A binder for this site on a DUF1811 family protein from Virgibacillus had to satisfy two kinds of chemistry at once. The largely helical surface mixed aliphatic and aromatic side chains, which favor burial, with charged groups, which give up their water at a cost unless a partner replaces it.

The target sequence was: MAHPYKRYSIEQLQAEEELLREKLQKAEALGQRNYIAVHRRKIEIVRSYMLDASAFRPGDMRELKEDHEHYFKIDEVSGVVAWGHRIHKGNHETSGEREAVLLDLLGEKSK

The starting binder was a nanobody with the sequence: QVQLQESGGGLVQAGGSLRLSCAASGSIEDFPFMDWDRQAPGKQRELVATIFPGFPGIYADSVKGRFTISRDNAKNTVYLQMNSLKPEDTAVYYCNATEFPEAGGPGEYWGQGTQVTVSS

In silico complex, binder last:
């Protein structure tokens, strides 16, 4: 079993997201930079578990929510991460490193 | 209710290694996130590393490449392997686990901490 959130209902995941956003707001108000990034990542994971992973398929070219200069080409989906490479929109060059991207960070299919 | 107990701290020379353990009184499979934090004297507590199953660990920039977080579900234990230690790593290290929010508990569990002192 990869992550305990697999057993959570949508209502439980929504409750978990709400708690994490409260922690994020507190960290932001206190200027705790080192905690802001962690809470944001945790929120992304929770939201990824709310998505239908079967909607993301190998071969998909996807927008990236936090990188507008690349597409992400999926070669494998495992749990709540898509494995693949970034493809530069302007010159269609592939990045040199295969990486994992949380499903919540992927946007619409391109082609 | 889960209790966390850190161990493995101590005094070590710069360049040395330590392995911290965080043993849980119950199954860690029920905790979506487990973190290592640290607090040096006079400083705010800071994130060191976060682990969640099926995804690579997340590390503070200051420890990336030197520290590795891992977990052993059979032993209900999370580890922090600390290599190439520096005097700046001197701190009390805390294990943290996030509780399921609908359980009515405290939201987070923290251990008592384990002291790491790195001498030059």
């Amino acid at each position: 079993m990869a992550h305990p959130y697999k057993r959570y209902s949508i209502e439980q995941l929504q409750a978990e997201e709400e708690l994490l956003r409260e922690k994020l707001q507190k960290a932001e108000a206190l200027g705790q930079r080192n905690y802001i990034a962690v809470h944001r990542r945790k929120i992304e994971i929770v939201r990824s578990y709310m998505l239908d992973a079967s909607a993301f398929r190998p071969g998909d070219m996807r927008e990236l929510k936090e990188d507008h200069e690349h597409y992400f080409k999926i070669d494998e989906v495992s749990g709540v991460v898509a494995w693949g490479h970034r493809i530069h929109k302007g010159n269609h060059e592939t990045s040199g490193e295969r990486e994992a991207v949380l499903l919540d960070l992927l946007g619409e299919k391109s082609k | 209710q889960v209790q966390l107990q850190e161990s493995g701290g101590g005094l070590v020379q710069a360049g040395g290694s330590l392995r911290l353990s965080c043993a849980a009184s119950g199954s860690i499979e029920d905790f979506p996130f487990m973190d290592w934090d640290r607090q040096a004297p006079g400083k705010q507590r800071e994130l060191v590393a976060t682990i969640f199953p099926g995804f690579p660990g997340i590390y503070a920039d200051s420890v990336k490449g030197r520290f590795t977080i891992s977990r052993d579900n059979a032993k209900n234990t999370v580890y922090l392997q600390m290599n190439s230690l520096k005097p700046e790593d001197t701190a009390v290290y805390y294990c943290n686990a996030t509780e399921f929010p609908e359980a009515g508990g405290p939201g987070e569990y923290w251990g008592q901490g384990t002291q790491v002192t790195v001498s030059s």

Residues were numbered sequentially along each chain, not by an antibody convention. All structures and changes in binding were computed, and none was measured at the bench. Each candidate was made from the template, meaning the best design up to that point.

In the starting model, the binder's Phe33, Phe52, Phe55 and Phe100 supplied aromatic packing from all three CDR loops. Its Asp30, Asp35 and Glu108 formed salt bridges with the target's Arg7, Lys42 and Lys23, respectively.

The first candidate combined Phe52Lys and Pro101Leu, and it was predicted to be a far looser binder than the template. Phe52 in CDR2 had rested on the target's Ile45, and Pro101 in CDR3 on the target's Ala15 and Glu16. The mutant could not be placed reliably. A charge on a nonpolar patch near the target's basic residues was a plausible cause, although the loss of proline's rigidity may also have mattered.

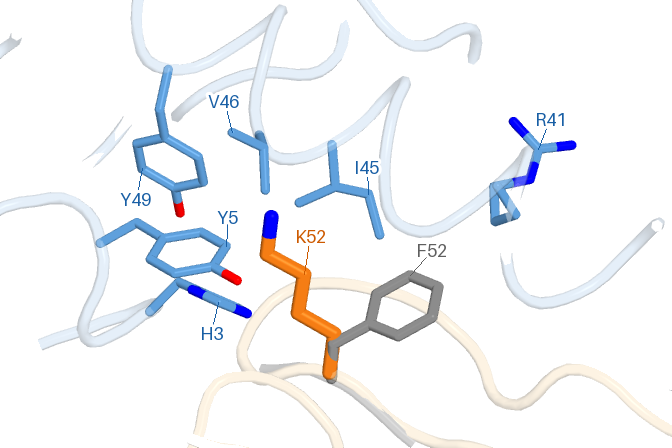
Phe52Lys is overlaid on the template's pose, with the old side chain gray, the new one orange, and target residues including Arg41, Ile45 and Val46 blue. In every panel, a dashed line is a polar contact in that particular model; some don't hold up in repeat predictions, and the text doesn't count them.

As far as predicted binding went, Pro32Trp with Phe100Leu was detrimental. Pro32 in CDR1 had lain against the target's Pro4 and Tyr5, and Phe100 in CDR3 against the target's Tyr8, but now no dependable arrangement emerged. The indole may have been too bulky, or leucine a poor substitute for a flat ring.

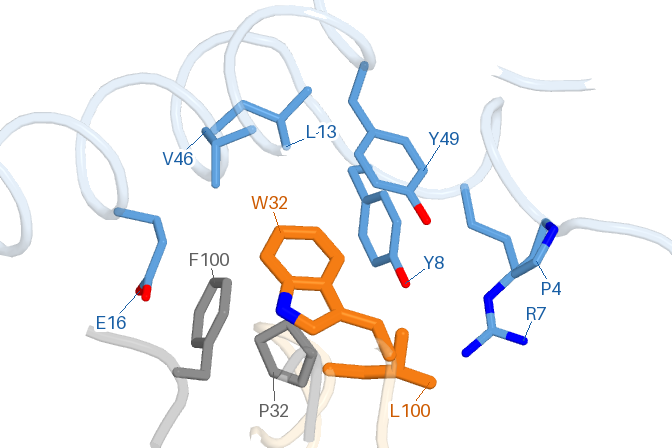
Pro32Trp and Phe100Leu are shown with target residues including Pro4, Arg7 and Tyr8.

In terms of modelled binding, Pro106Gln was an improvement, and this candidate became the template. Neither residue at this CDR3 position held a persistent contact. Elsewhere, the binder's Pro32 exchanged the target's Tyr5 for Tyr8, and Phe100 gained a backbone hydrogen bond to the target's Gln12. The benefit therefore appeared indirect, perhaps because removing proline let the loop settle differently.

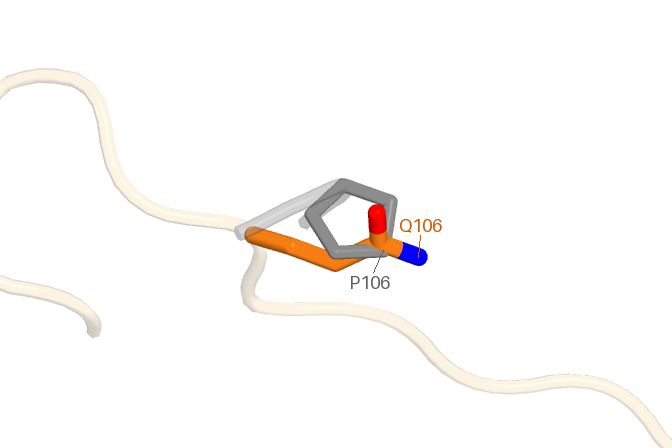
Pro106Gln is shown with the earlier binder laid onto the new pose and no target residue near enough to draw.

For binding to the target, Glu29Phe with Pro32Ala was predicted to be harmful. CDR1 position 29 made no lasting contact before or after, while alanine gave up proline's packing on the target's Tyr8. The binder shifted, losing hydrogen bonds from its Asp30 backbone to the target's Tyr8 and from its framework Gln44 to the target's Gln32. In this setting, proline may have helped to seat the loop.

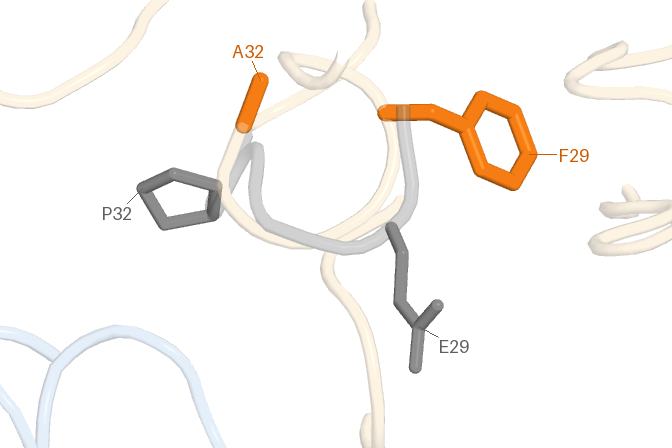
Glu29Phe and Pro32Ala are shown with the earlier binder laid onto the new pose and no target residue in range.

Asp30Thr and Glu108Leu were evaluated together, and the result was computed to bind more loosely than the template. In CDR1, the backbone hydrogen bond from Asp30 to the target's Tyr8 gave way to a glancing contact with the target's Pro4. In CDR3, leucine could not replace the salt bridge to the target's Lys23, and the binder's Gln44 and Phe100 lost contacts too. Removing two carboxylates near basic target residues probably weakened the electrostatic match.

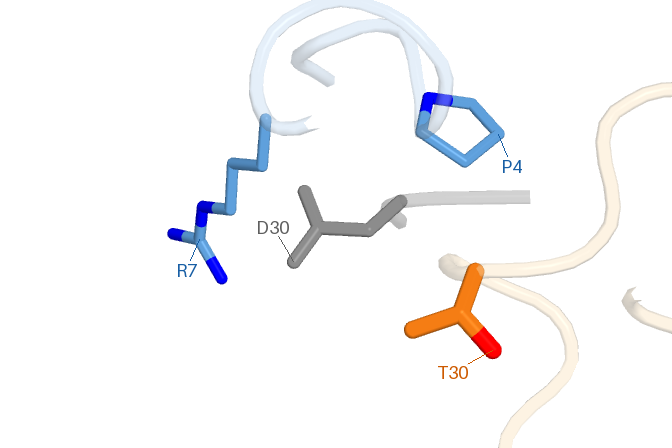
Asp30Thr is shown beside the target's Pro4 and Arg7.

As far as expected affinity went, the combination of Phe33Ile, Gly54Asp and Ile58Val was severely detrimental. Phe33 in CDR1 had covered the target's Lys42, Ile45 and Val46. In CDR2, Gly54 had grazed the target's Val81, and Ile58 had leaned on the target's Val38 and Arg41. No convincing complex remained, possibly because two packing side chains shrank while a charge arrived beside a nonpolar residue.

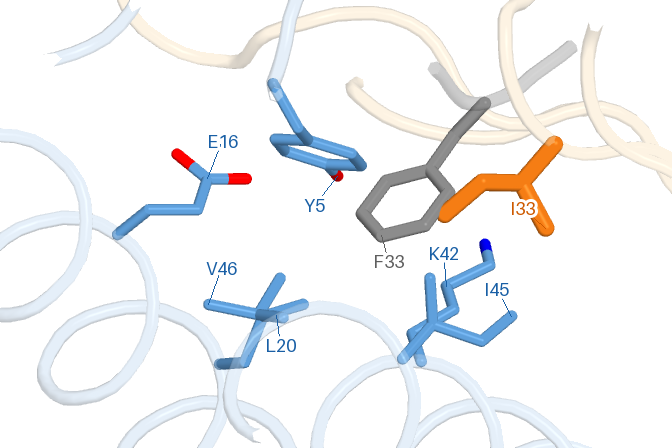
Phe33Ile is shown among target residues including Lys42, Ile45 and Val46.

In terms of predicted binding, Asp30Ser with Phe33Val was a long step backward. The original residues had provided a backbone hydrogen bond to the target's Tyr8 and packing around the target's Ile45, and the mutant had no well-defined position. Its resemblance to the preceding candidate suggested that a small, branched side chain could not fill the space at binder position 33, though neither candidate isolated that mutation.

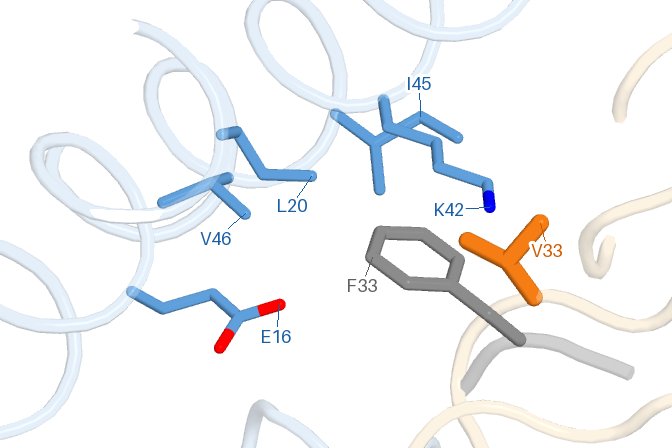
Phe33Val is shown with the target's Glu16, Leu20, Lys42, Ile45 and Val46.

For modelled binding, the set of Pro32Ala, Phe33Trp and Glu99Gly was beneficial, and all three were carried forward. Trp33 kept the packing on the target's Lys42 and Ile45 and added both packing and a hydrogen bond with the target's Tyr5. Ala32 also lay against Tyr5, and its backbone bonded to the target's His3. In CDR3, Gly99 surrendered a salt bridge to the target's Arg7, while the backbone hydrogen bond of neighboring Phe100 moved from the target's Gln12 to Tyr8. Tryptophan's broader ring and hydrogen-bond donor offered an attractive explanation, but the credit could not be divided.

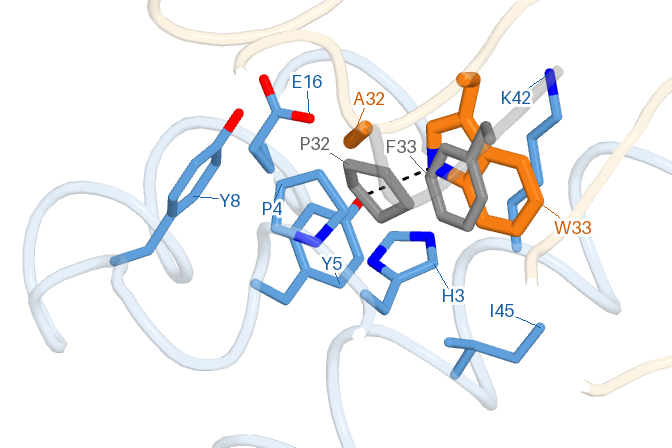
Phe33Trp and Pro32Ala are shown with target residues including His3, Tyr5, Lys42 and Ile45.

The next candidate carried Asp30Trp, Trp33Val and Gly99Phe, and it was predicted to be a much looser binder than the template. Asp30 had been paired with the target's Arg7, Trp33 had spanned the target's Tyr5, Lys42 and Ile45, and Gly99 had only brushed the target's Tyr8 and Glu16. No reliable binding mode survived. The mutations removed a charge partner and a broad ring while adding bulk where there may have been little room.

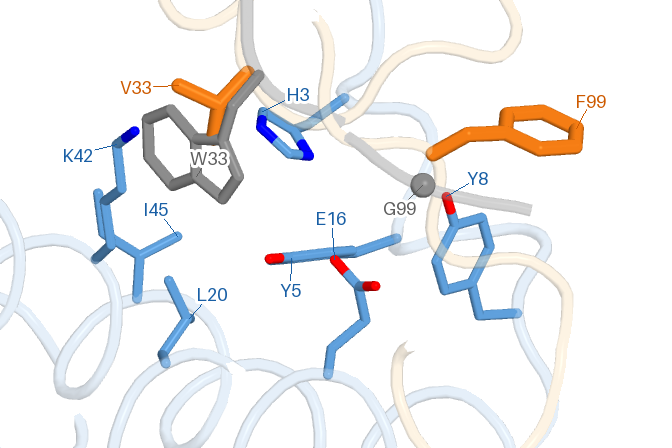
Trp33Val and Gly99Phe are overlaid on the template's pose near target residues including Tyr5, Tyr8, Glu16 and Ile45.

As far as computed binding went, Phe100Met was neutral, and the template kept phenylalanine. Methionine preserved the backbone hydrogen bond to the target's Tyr8 and the packing on Tyr8 and Gln12. It no longer lay against the target's Ala15 and Glu16, and the binder's Gln106 lost a hydrogen bond it had by then formed with Glu16. A flexible nonpolar chain apparently did enough of the ring's work.

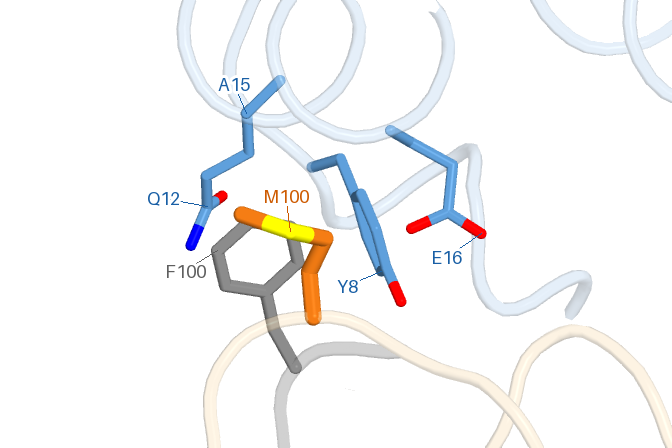
Phe100Met is shown against the target's Tyr8, Gln12, Ala15 and Glu16.

In terms of expected affinity, Ile58Asn with Glu108Asp was an improvement, and the pair entered the template. Where isoleucine had pressed on the target's Val38 and Arg41, Asn58 only skimmed Val38. Asp108 retained the salt bridge to the target's Lys23 with a side chain one methylene shorter. These contacts did not explain the gain.

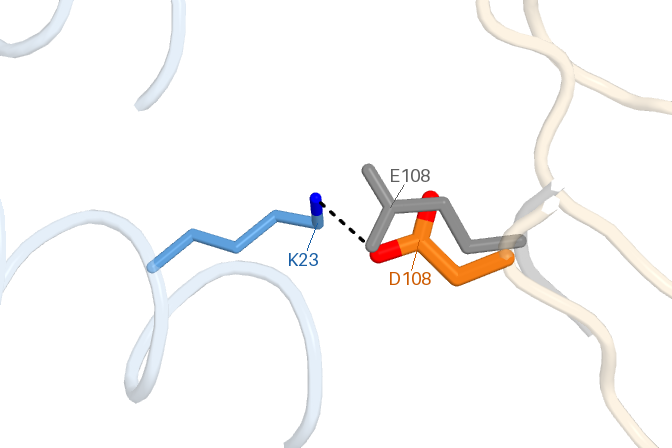
Glu108Asp is shown with the target's Lys23.

For predicted binding, Glu102Gly was inconsequential, and it was not retained. This CDR3 position had no stable contact as either glutamate or glycine, so removing the carboxylate presumably cost the interface little.

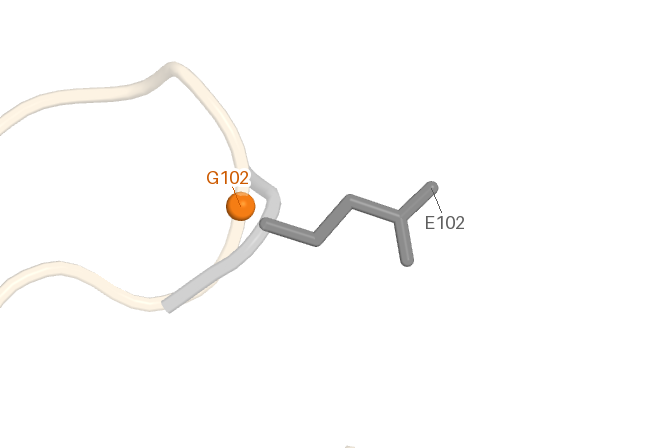
Glu102Gly is shown with no target residue close enough to draw.

Glu29Phe, Phe31Ile and Gly104Ser were evaluated as a group, and the resulting binder was modelled as far looser than the template. In CDR1, Glu29 had by now engaged the target's Arg7 through packing and a backbone hydrogen bond, and Phe31 had lightly touched the target's Pro4 and Tyr8. Gly104 in CDR3 had had no regular partner. The candidate could not be positioned with confidence. Glycine may have permitted a loop shape that serine disfavored, but the contacts did not identify a cause.

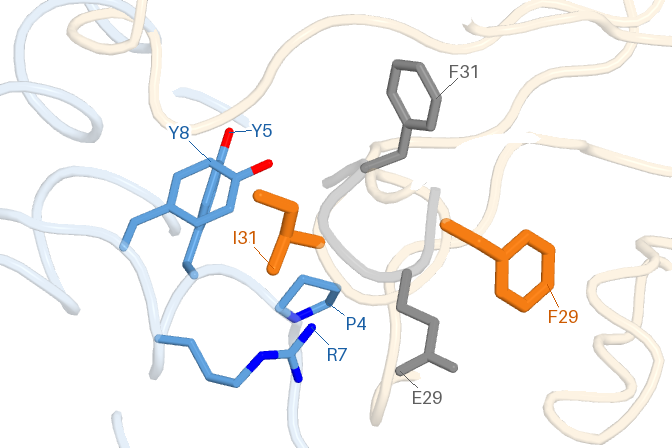
Phe31Ile and Glu29Phe are overlaid on the template's pose beside the target's Pro4, Tyr5, Arg7 and Tyr8.

As far as modelled binding went, Phe31Ile with Gly57Ala and Ala103Gly was beneficial, and this candidate became the template. Ile31 touched the target's Pro4 and Tyr8 as lightly as phenylalanine had, while positions 57 in CDR2 and 103 in CDR3 remained without steady partners. The binder's framework Leu47 gained a backbone hydrogen bond to the target's Asn34. Altered loop flexibility may have adjusted the fit, and Ile31 was evidently acceptable in this company.

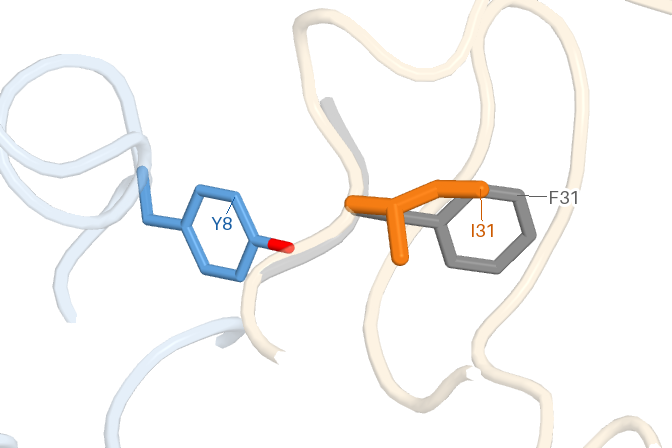
Phe31Ile is shown next to the target's Tyr8.

In terms of computed affinity, the combination of Ile31Glu, Ala32Thr and Phe55Tyr was a large step backward. Ile31 had been peripheral, but Ala32 had rested on the target's Tyr5 and made backbone hydrogen bonds to the target's His3 and Tyr8. Phe55 in CDR2 had covered the target's strand residues Val81 and Leu102. No trustworthy complex was obtained. Threonine's branch may have crowded CDR1, or the new charge or the tyrosine hydroxyl may have been costly to bury.

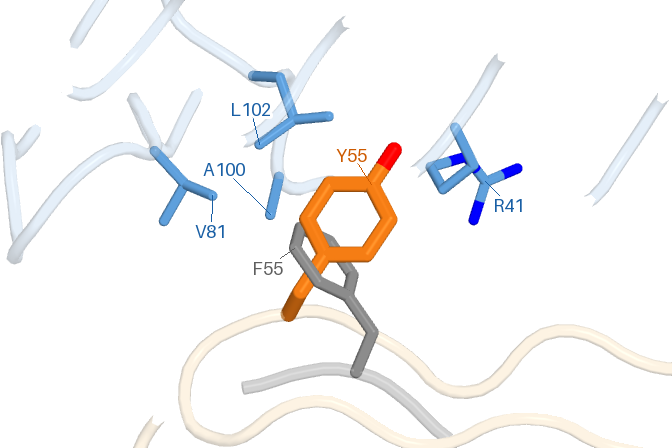
Phe55Tyr is shown with the target's Arg41, Val81, Ala100 and Leu102.

For binding to the target, Tyr59His with Phe100Asn was computed to be harmful. His59 in CDR2 lost tyrosine's faint contact with the target's Asn34. Asn100 kept the backbone hydrogen bond to the target's Tyr8 but none of the packing on Tyr8, Gln12, Ala15 and Glu16. The binder's Pro101 took over part of that surface, yet its Ala32 lost the bond to Tyr8 and its Gln106 released Ala15. Beside the neutral methionine result, this suggested that position 100 needed suitably shaped nonpolar bulk.

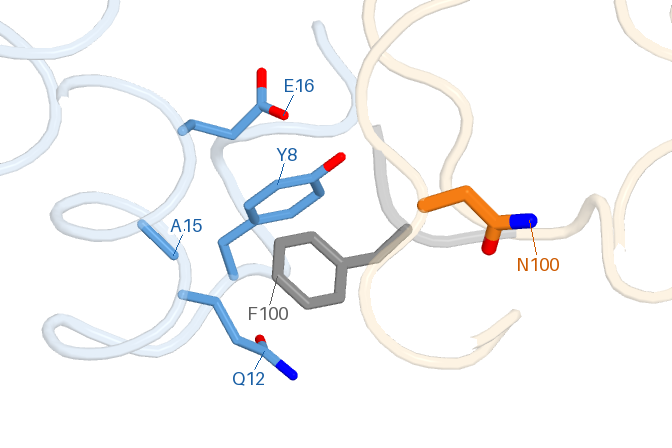
Phe100Asn is shown with the target's Tyr8, Gln12, Ala15 and Glu16.

Glu29Phe was evaluated with Gly54Ser, and the resulting binder was predicted to be tighter than the template, so both were kept. Phe29 preserved the packing and backbone hydrogen bond with the target's Arg7 and also reached the target's Met1. Ser54 grazed the target's Val81, where glycine had had no steady contact, and the binder's Pro53 gained packing on the target's Ile45. Added nonpolar contact in either loop may have helped. Since Glu29Phe had also appeared in two weaker candidates, any benefit from it probably depended on its surroundings.

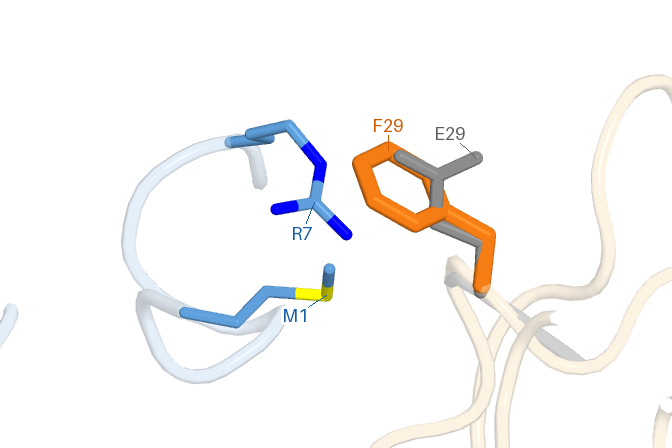
Glu29Phe is shown with the target's Met1 and Arg7.

This last candidate was the best overall, with a confidently modelled interface and far better predicted binding than the starting nanobody. It carried Glu29Phe, Phe31Ile, Pro32Ala, Phe33Trp, Gly54Ser, Gly57Ala, Ile58Asn, Glu99Gly, Ala103Gly, Pro106Gln and Glu108Asp.

Its sequence was: QVQLQESGGGLVQAGGSLRLSCAASGSIFDIAWMDWDRQAPGKQRELVATIFPSFPANYADSVKGRFTISRDNAKNTVYLQMNSLKPEDTAVYYCNATGFPEGGGQGDYWGQGTQVTVSS

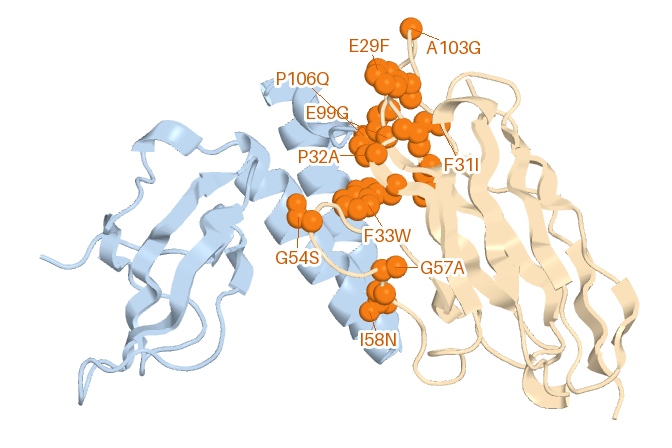
The whole final complex is shown with the target pale blue, the binder pale orange, and the side chains that differ from the start as orange spheres.

Taken together, the predictions favored a binder with an aromatic center. Trp33 and Phe52 covered the target's helix around Lys42 and Ile45, and Phe55 covered the target's Val81 and Leu102. Binder position 100 accepted phenylalanine or methionine against the target's Tyr8 and Gln12. Along the target's N-terminal segment, the favored CDR1 made backbone hydrogen bonds from positions 29, 30 and 32, with a small residue at 32 beside the tryptophan.

Around that center, the models favored carboxylates at binder positions 30, 35 and 108, facing the target's Arg7, Lys42 and Lys23. They also preferred glutamine to proline at 106, the only gain traced to a single mutation, and this glutamine ultimately met the target's Ala15, Glu16 and Leu19. The changes to avoid, each inferred from candidates with several mutations, were small branched residues at 33, larger residues at 32, charged or more polar replacements for the phenylalanines at 52, 55 and 100, and loss of the acids at 30 and 108.